Side-chain swaps in a minibinder against bacterial phosphoglycolate phosphatase

The target, a bacterial phosphoglycolate phosphatase: MRLILFDIDGTLLWTNGAGRRAIHRALLDEMGTAGPIDGYRFDGKTDPQIVRELLELAGHPDARSETCVTAVCRRYVDLLTAELAQPTQVTKLYPGISELLTALEPHEAAGRAVVGLLTGNVEHGATLKLRSAGLDPARFVVGAFGSDSGRRSDLPAIAAERAGRKTGHRFIGADLVIVGDTPDDVACGRPIGARTVAVATGFYDVAALRAAGATHVFQDLVDTPAVLEALFS

The starting minibinder, 79 residues long: SRAKLELFKAQFPNFLYEFFLELANQLKAVSESGKSGADKAAEKEKIIKYFSRQWKIQTGLLKQDYEEILAEIEKNGDS

Backbone model:
């Protein structure tokens, strides 16, 4: 039985910077500074990590305050709701995603797969983005989110435990398949021996994802049979 | 390609504006950062390449259309 864990941004869907704009305003509203957010790289990071790093780089006295980081993430969710509700906002699934999720349904019904999320988004933010792209969040029966830990490398074990509790199956090592678009997606599962299926639909090309050590690398997820073979290999 | 671009604009009336506004804002943010000139140039190149990839994925339009619009925005931003 495979535990298949999808990242959201750059893998399942695209928001044209809605998260970037929302976290920027949330930092200003709650902390009075966004730090050196101009030129800051968001890809592959969790929402709490982004907040903490920007506040640390600003020298903010509350940068290590879990209460303050949580408050910024809460404000971020409110602002993200507003960003995604704008009539001009277009949030889109990447090509092949709808087909792949549909093709996974028989495997889930047969007990060959559990399909979940592994994302740097705080959980409520993940829900908002999925709905904005036309996906029901309940399609993913388990998840690990940035709200569970600010350290992405903690998330695979959290998702495996939750899937184990739900199914009675112990997911270890290569039973986990992380699907993502960043070197951080590849790296986060390495300590527990997870496999990775990387896709070049984000900032990183095929060569960069292969250099990061991904088990399989695709230009996109359009070739459903090839992607399924990689997931179950 | 001009007919496909016009059809796309009719179906998604604000897409081009929002797409290139976000691109321009990200490029401006790098320009205003405290990074070295070489680091700024490297980061801008990554952003331009990322938006070129997203243009192809999200619109299905020609890369040339993206490049021409970007060049016009950069030309006007320099003036």
């Amino acid at each position: 039985m495979r535990l298949i864990l999808f990242d959201i941004d750059g893998t399942l869907l695209w928001t044209n910077g809605a998260g970037r704009r929302a976290i920027h305003r949330a930092l200003l509203d709650e902390m009075g500074t966004a730090g050196p957010i101009d030129g800051y790289r968001f890809d592959g990071k969790t929402d709490p990590q982004i907040v903490r790093e920007l506040l640390e780089l600003a020298g903010h006295p509350d940068a290590r305050s879990e209460t303050c980081v949580t408050a910024v993430c809460r404000r971020y969710v409110d602002l993200l709701t507003a960003e995604l509700a704008q009539p001009t906002q277009v949030t889109k699934l990447y090509p092949g995603i709808s087909e792949l999720l549909t093709a996974l349904e028989p495997h889930e019904a047969a007990g060959r797969a559990v399909v979940g999320l592994l994302t740097g988004n705080v959980e409520h933010g993940a829900t908002l983005k999925l709905r904005s792209a036309g996906l029901d969040p309940a399609r993913f029966v388990v998840g690990a989110f940035g709200s569970d830990s600010g350290r992405r490398s903690d998330l695979p074990a959290i998702a495996a435990e939750r899937a184990g509790r739900k199914t009675g199956h112990r997911f270890i090592g290569a039973d986990l398949v992380i699907v993502g678009d960043t070197p951080d997606d590849v790296a986060c599962g390495r300590p527990i021996g997870a496999r990775t299926v990387a896709v070049a639909t984000g900032f990183y090309d095929v060569a960069a994802l292969r250099a990061a050590g991904a088990t399989h690398v695709f230009q996109d997820l359009v070739d459903t049979p090839a992607v399924l073979e990689a997931l179950f290999s | 390609s001009r007919a496909k671009l016009e059809l796309f604009k009719a179906q998604f009336p604000n897409f081009l504006y929002e797409f290139f506004l976000e691109l321009a804002n990200q490029l401006k943010a790098v320009s205003e950062s405290g990074k070295s000139g070489a680091d700024k140039a490297a980061e801008k190149e990554k952003i331009i390449k990322y938006f070129s990839r997203q243009w192809k994925i999200q619109t299905g339009l020609l890369k040339q259309d993206y490049e021409e619009i970007l060049a016009e925005i950069e030309k006007n931003g320099d003036s």

The site was made mostly of target loops, including W14 and N16, D38 to R41, P87 to P95 and A200 to D205, with R20 and R21 supplied by a helix. Binder helix 1 ran from target T88 and V90 past W14 toward R20, R21 and D38, while binder helix 2 lay against target W14, K92, Y94, P95 and T201 to F203. All structures and binding outcomes here were computed, and none was tested by experiment. Each candidate carried one swap in the working design, meaning the best binder up to that point.

Candidate 1. For E22->K, the predicted binding verdict was strongly unfavorable. In helix 1, binder E22 had rested against target N16 and G17 and formed salt bridges with R20 and R21. With lysine there, the binder could not be placed reliably on the target, so there were no new contacts to read. The likely trouble was a positive charge facing the arginines that the carboxylate had paired with. The starting sequence remained the working design.

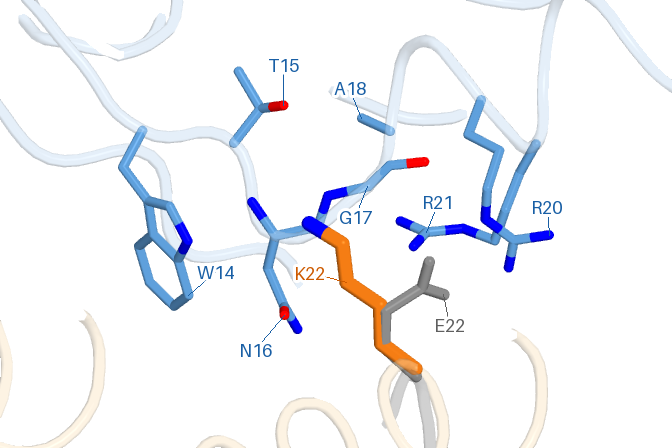
E22->K laid onto the earlier design's pose, with the old side chain in gray, the new one in orange and target residues, including N16, G17, R20 and R21, in blue. Each close-up shows one of several predicted models, with close polar atoms joined by dashes; only those that persist from model to model count as bonds in the text.

Candidate 2. With Q54->E in place, the working design was expected to remain much the better binder. Binder Q54, in helix 2, had lain against target W14 and hydrogen-bonded to Y94 and the backbone of T201. Glutamate held on to W14 and Y94 but lost the T201 bond, and the pose shifted, with binder E18 giving up its bonds to target N16 and T88 for a salt bridge with R21. An amide can donate a hydrogen bond to a backbone carbonyl and a carboxylate cannot, which plausibly explained the loss.

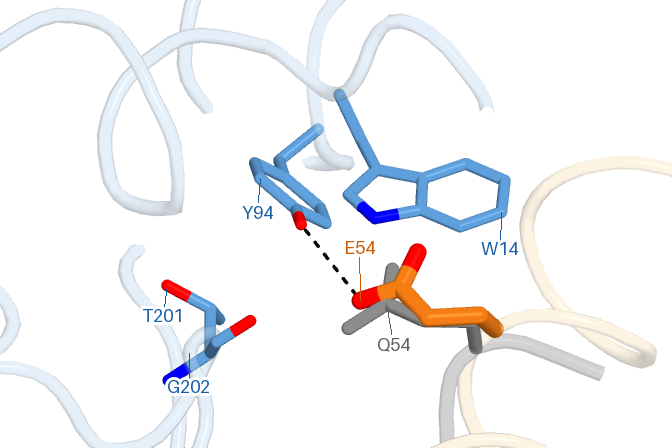
Q54->E beside target W14, Y94, T201 and G202.

Candidate 3. In the Q26->Y variant, modeled binding was weaker than in the working design. Binder Q26, in helix 1, had leaned on target R20. Tyrosine hydrogen-bonded to that arginine and also reached G39, R41 and F203. Farther along the helix, binder F12, P13 and N14 gained contacts around target T88 and V90, while binder E18 lost its hold on N16 and T88. The richer local contacts did not explain the poorer result, and glutamine stayed.

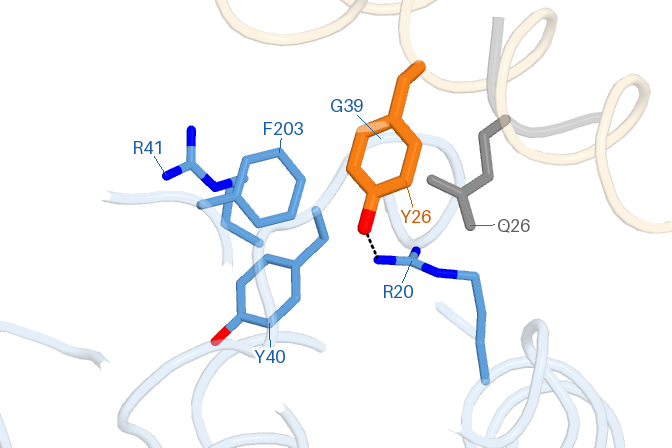
Q26->Y with target R20, G39, Y40, R41 and F203.

Candidate 4. Relative to the working design, V30->T was predicted to disfavor complex formation strongly. Binder V30, in helix 1, had only grazed target G39, and threonine made no lasting contact with the target. So small a change at the interface did not account for so large a loss. A hydroxyl in place of a methyl may have disturbed the binder's own packing, but that was only a guess.

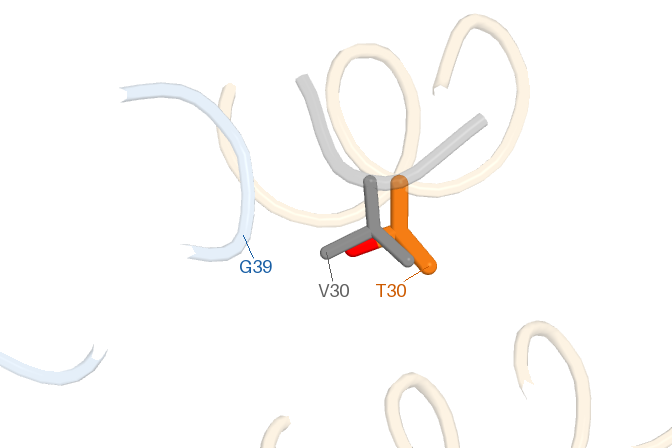
V30->T near target G39.

Candidate 5. The Y50->F mutant looked like a wash in the predictions. Binder Y50, in helix 2, had sat against target G202 and F203, and phenylalanine did the same while also touching W14. Binder F51 came onto target W14 as binder F15 and Q58 left it, and Q58 traded its packing against target K92 for a backbone hydrogen bond. The ring seemed to matter more than its hydroxyl, but without a gain the swap was not kept.

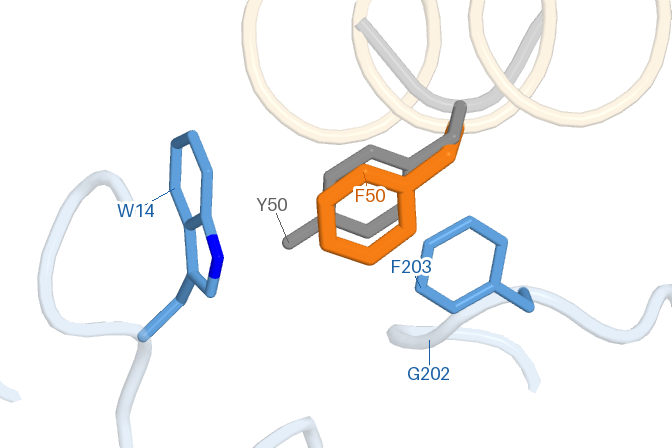
Y50->F with target W14, G202 and F203.

Candidate 6. The binder with Q54->L was computed to underperform the working design by a wide margin. Leucine lay against target W14 and Y94, as a hydrophobic side chain readily would, but could not make glutamine's hydrogen bonds to Y94 and the T201 backbone. Binder Q26 also lost touch with target R20. Taken with the glutamate result, this suggested that the spot needed a particular polar group, however aromatic its surroundings.

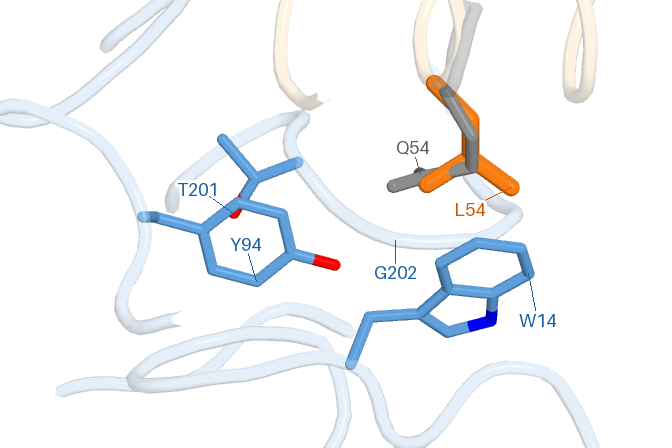
Q54->L among target W14, Y94, T201 and G202.

Candidate 7. On E18->L, the modeled verdict for binding was heavily unfavorable. Binder E18, in helix 1, had touched and hydrogen-bonded to target T88, while its backbone bonded to N16. Leucine preserved the backbone bond but left T88 for Q89. New contacts from binder F15 to target K92 and from binder Y50 to target W14 did not make up the difference. Probably a hydrocarbon was a poor match for this polar edge of the site.

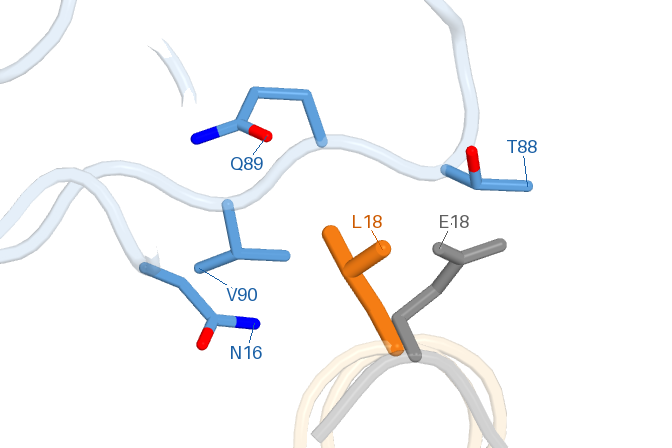
E18->L with target N16, T88, Q89 and V90.

Candidate 8. Set against Q54->W, the working design was predicted to be the better binder by far. No trustworthy arrangement of the complex emerged for this variant. Glutamine had fitted among target W14, Y94 and T201, and an indole was presumably too bulky for that space and unable to reproduce the amide's hydrogen bonds. Binder Q54 was retained.

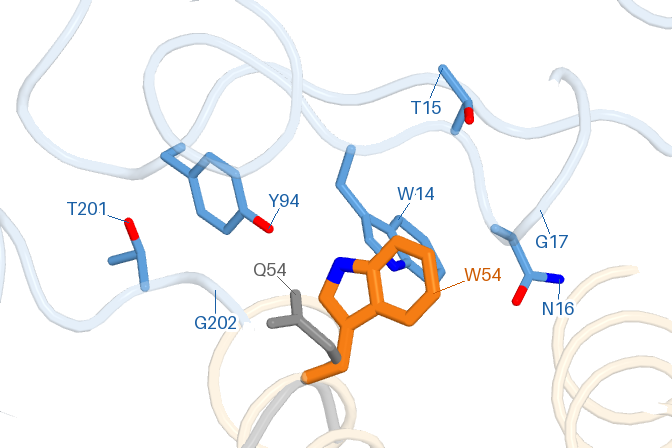
Q54->W laid onto the earlier design's pose, with target residues including W14, N16, Y94, T201 and G202.

Candidate 9. In the Y50->W variant, the computed association was weaker than in the working design. Like phenylalanine, tryptophan kept target G202 and F203 and added W14, and binder F51 again came onto W14 as binder F15 left. This time, though, binder E22 lost its packing against target N16 and binder Q26 came off R20. The larger ring may have eased helix 1 away from the surface.

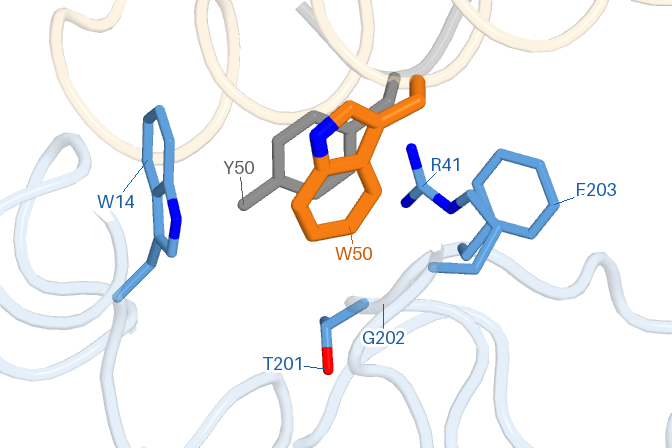
Y50->W beside target W14, R41, T201, G202 and F203.

Candidate 10. Compared with the working design, Q26->E seemed to leave predicted complex formation unaffected. The side chain left target R20 and formed a salt bridge with R41, a natural partner for a carboxylate. As with tyrosine here, binder F12 and P13 gained contacts at target V90 and T88 while binder E18 lost N16 and T88. The new charge pair may simply have offset what was given up, and the swap was set aside.

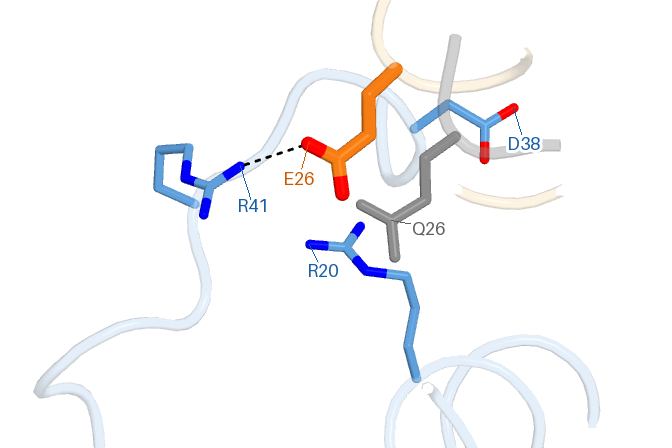
Q26->E with target R20, D38 and R41.

Candidate 11. As modeled, the I57->H mutant looked like a step backward. Binder I57, in helix 2, had nestled against target Y94, P95 and T201. Histidine kept Y94 and T201 but lost the proline, although binder Y50 and F51 picked up contacts with target W14. A branched aliphatic side chain probably suited the tyrosine and proline rings better than a flat, polar imidazole did.

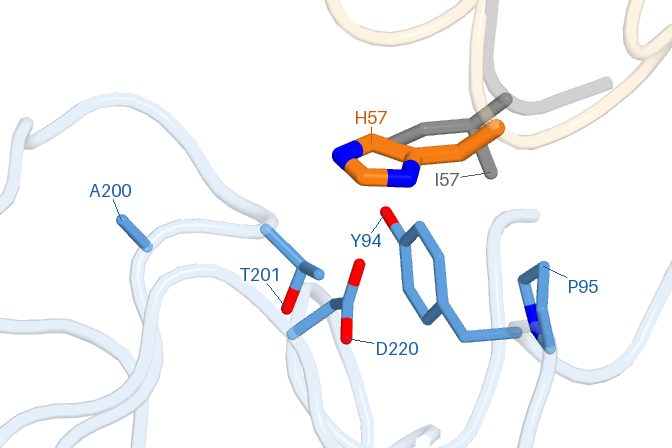
I57->H with target Y94, P95, A200, T201 and D220.

Candidate 12. The binder with Q58->M was predicted to outbind the working design. Binder Q58, in helix 2, had lain against target W14 and K92. Methionine kept both, reached Y94 and made a backbone hydrogen bond to K92. Its flexible, nonpolar side chain plausibly fitted better among the aromatic rings and the lysine's aliphatic stem. Binder F12, P13 and N14 also gained contacts around target T88 and V90 as binder E18 let go, but that exchange had accompanied Q26->Y too, so it was a less likely cause. This candidate became the working design.

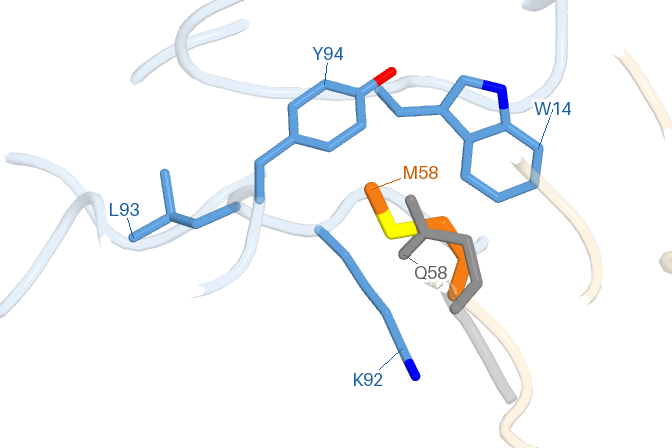
Q58->M beside target W14, K92, L93 and Y94.

Candidate 13. For N25->T, the computed binding verdict was neutral against the new working design. Binder N25, in helix 1, had rested on target D38, and threonine did likewise. One small polar side chain apparently served as well as the other, and the swap was not carried forward.

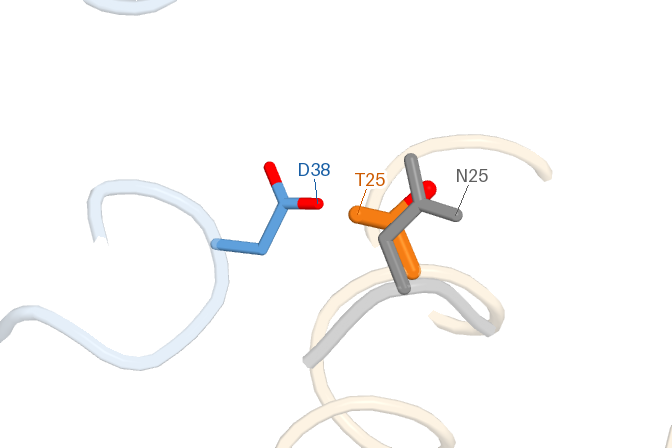
N25->T next to target D38.

Candidate 14. With E67->D, the working design was expected to be matched as a binder. Neither acid at this helix 2 position made a persistent contact with the target, so shortening the side chain while keeping its charge presumably disturbed little. Binder E22 lost its packing against target R20 at no evident cost, and the working design stayed as it was.

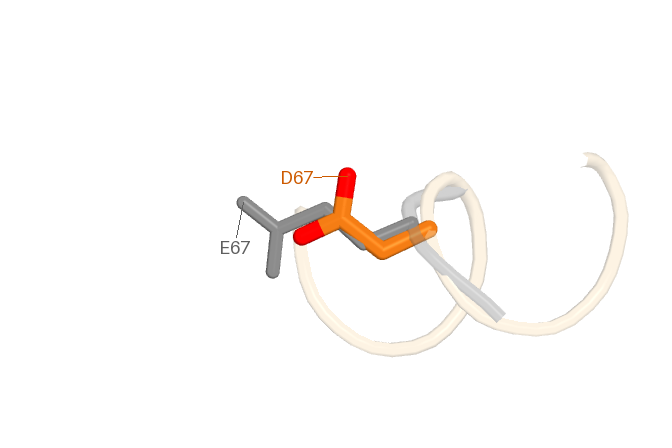
E67->D, with no target residue close enough to be drawn.

Candidate 15. In the N25->G variant, predicted binding was stronger than in the working design. Glycine only brushed target D38, where asparagine had rested against it. The gains appeared earlier in helix 1: binder L7 met target P87, and binder Q11 hydrogen-bonded to the P87 backbone and touched T88, while binder F12, P13 and N14 gave up contacts on that loop. Since threonine had kept the D38 contact and changed nothing, removing the side chain may have let the helix settle differently, despite glycine's usual cost to helix stability. The swap joined M58 in the working design.

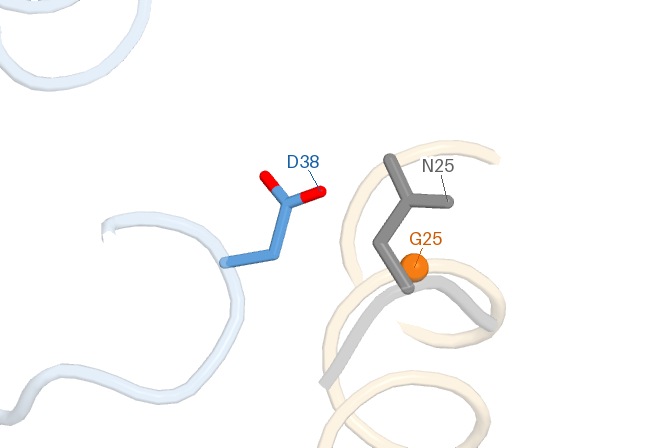
N25->G near target D38.

Candidate 16. Relative to that working design, E22->D seemed to leave modeled complex formation about the same. Aspartate preserved the salt bridge with target R20, and binder R53 gained a hydrogen bond to the backbone of target A200. Alongside the lysine result, this suggested that negative charge mattered more than side-chain length at this position. Glutamate was retained.

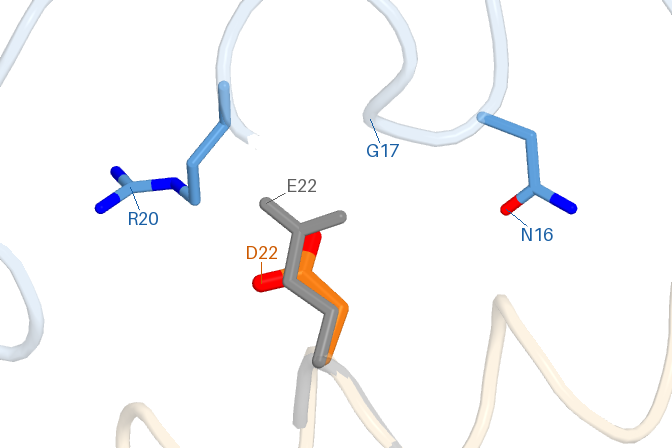
E22->D with target N16, G17 and R20.

The best design overall carried N25->G + Q58->M. It was predicted to bind far better than the start, and its interface was modeled with confidence.

Its sequence: SRAKLELFKAQFPNFLYEFFLELAGQLKAVSESGKSGADKAAEKEKIIKYFSRQWKIMTGLLKQDYEEILAEIEKNGDS

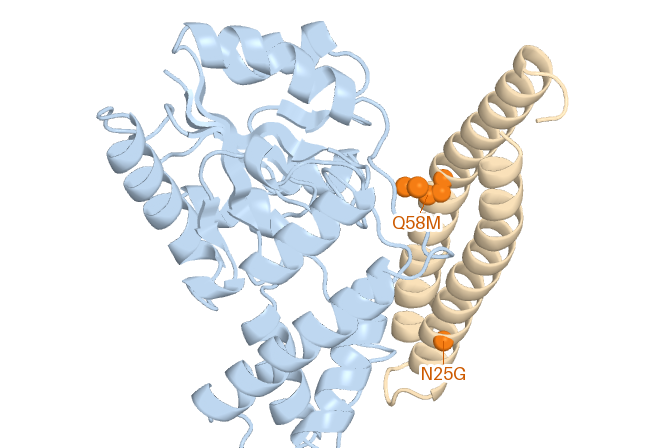
The whole final complex, with the target in pale blue, the binder in pale orange and the positions changed by N25->G + Q58->M as orange spheres.

The predictions favored a binder that covered target W14, Y94 and P95 with nonpolar side chains: F15 and F19 on W14, I57 on Y94 and P95, and M58 across W14, K92 and Y94. Within that patch they favored glutamine at binder position 54, hydrogen-bonded to target Y94 and the T201 backbone. Binder position 50 did equally well with tyrosine or phenylalanine against target G202 and F203. In the final model, binder L61, L62 and D65 also gathered around target K92, and binder L7, Q11 and N14 held the loop at P87 and T88, though none of these was varied.

Toward the target's arginines, the predictions favored acids, with binder E18 finally pairing with R21 and either glutamate or aspartate at position 22 pairing with R20. They preferred glycine at binder position 25 and valine at 30, and accepted glutamine or glutamate at 26. The binder changes they argued against were a positive charge at 22, leucine at 18, tyrosine at 26, threonine at 30, tryptophan at 50, histidine at 57, and an acidic, aliphatic or bulky aromatic replacement for Q54.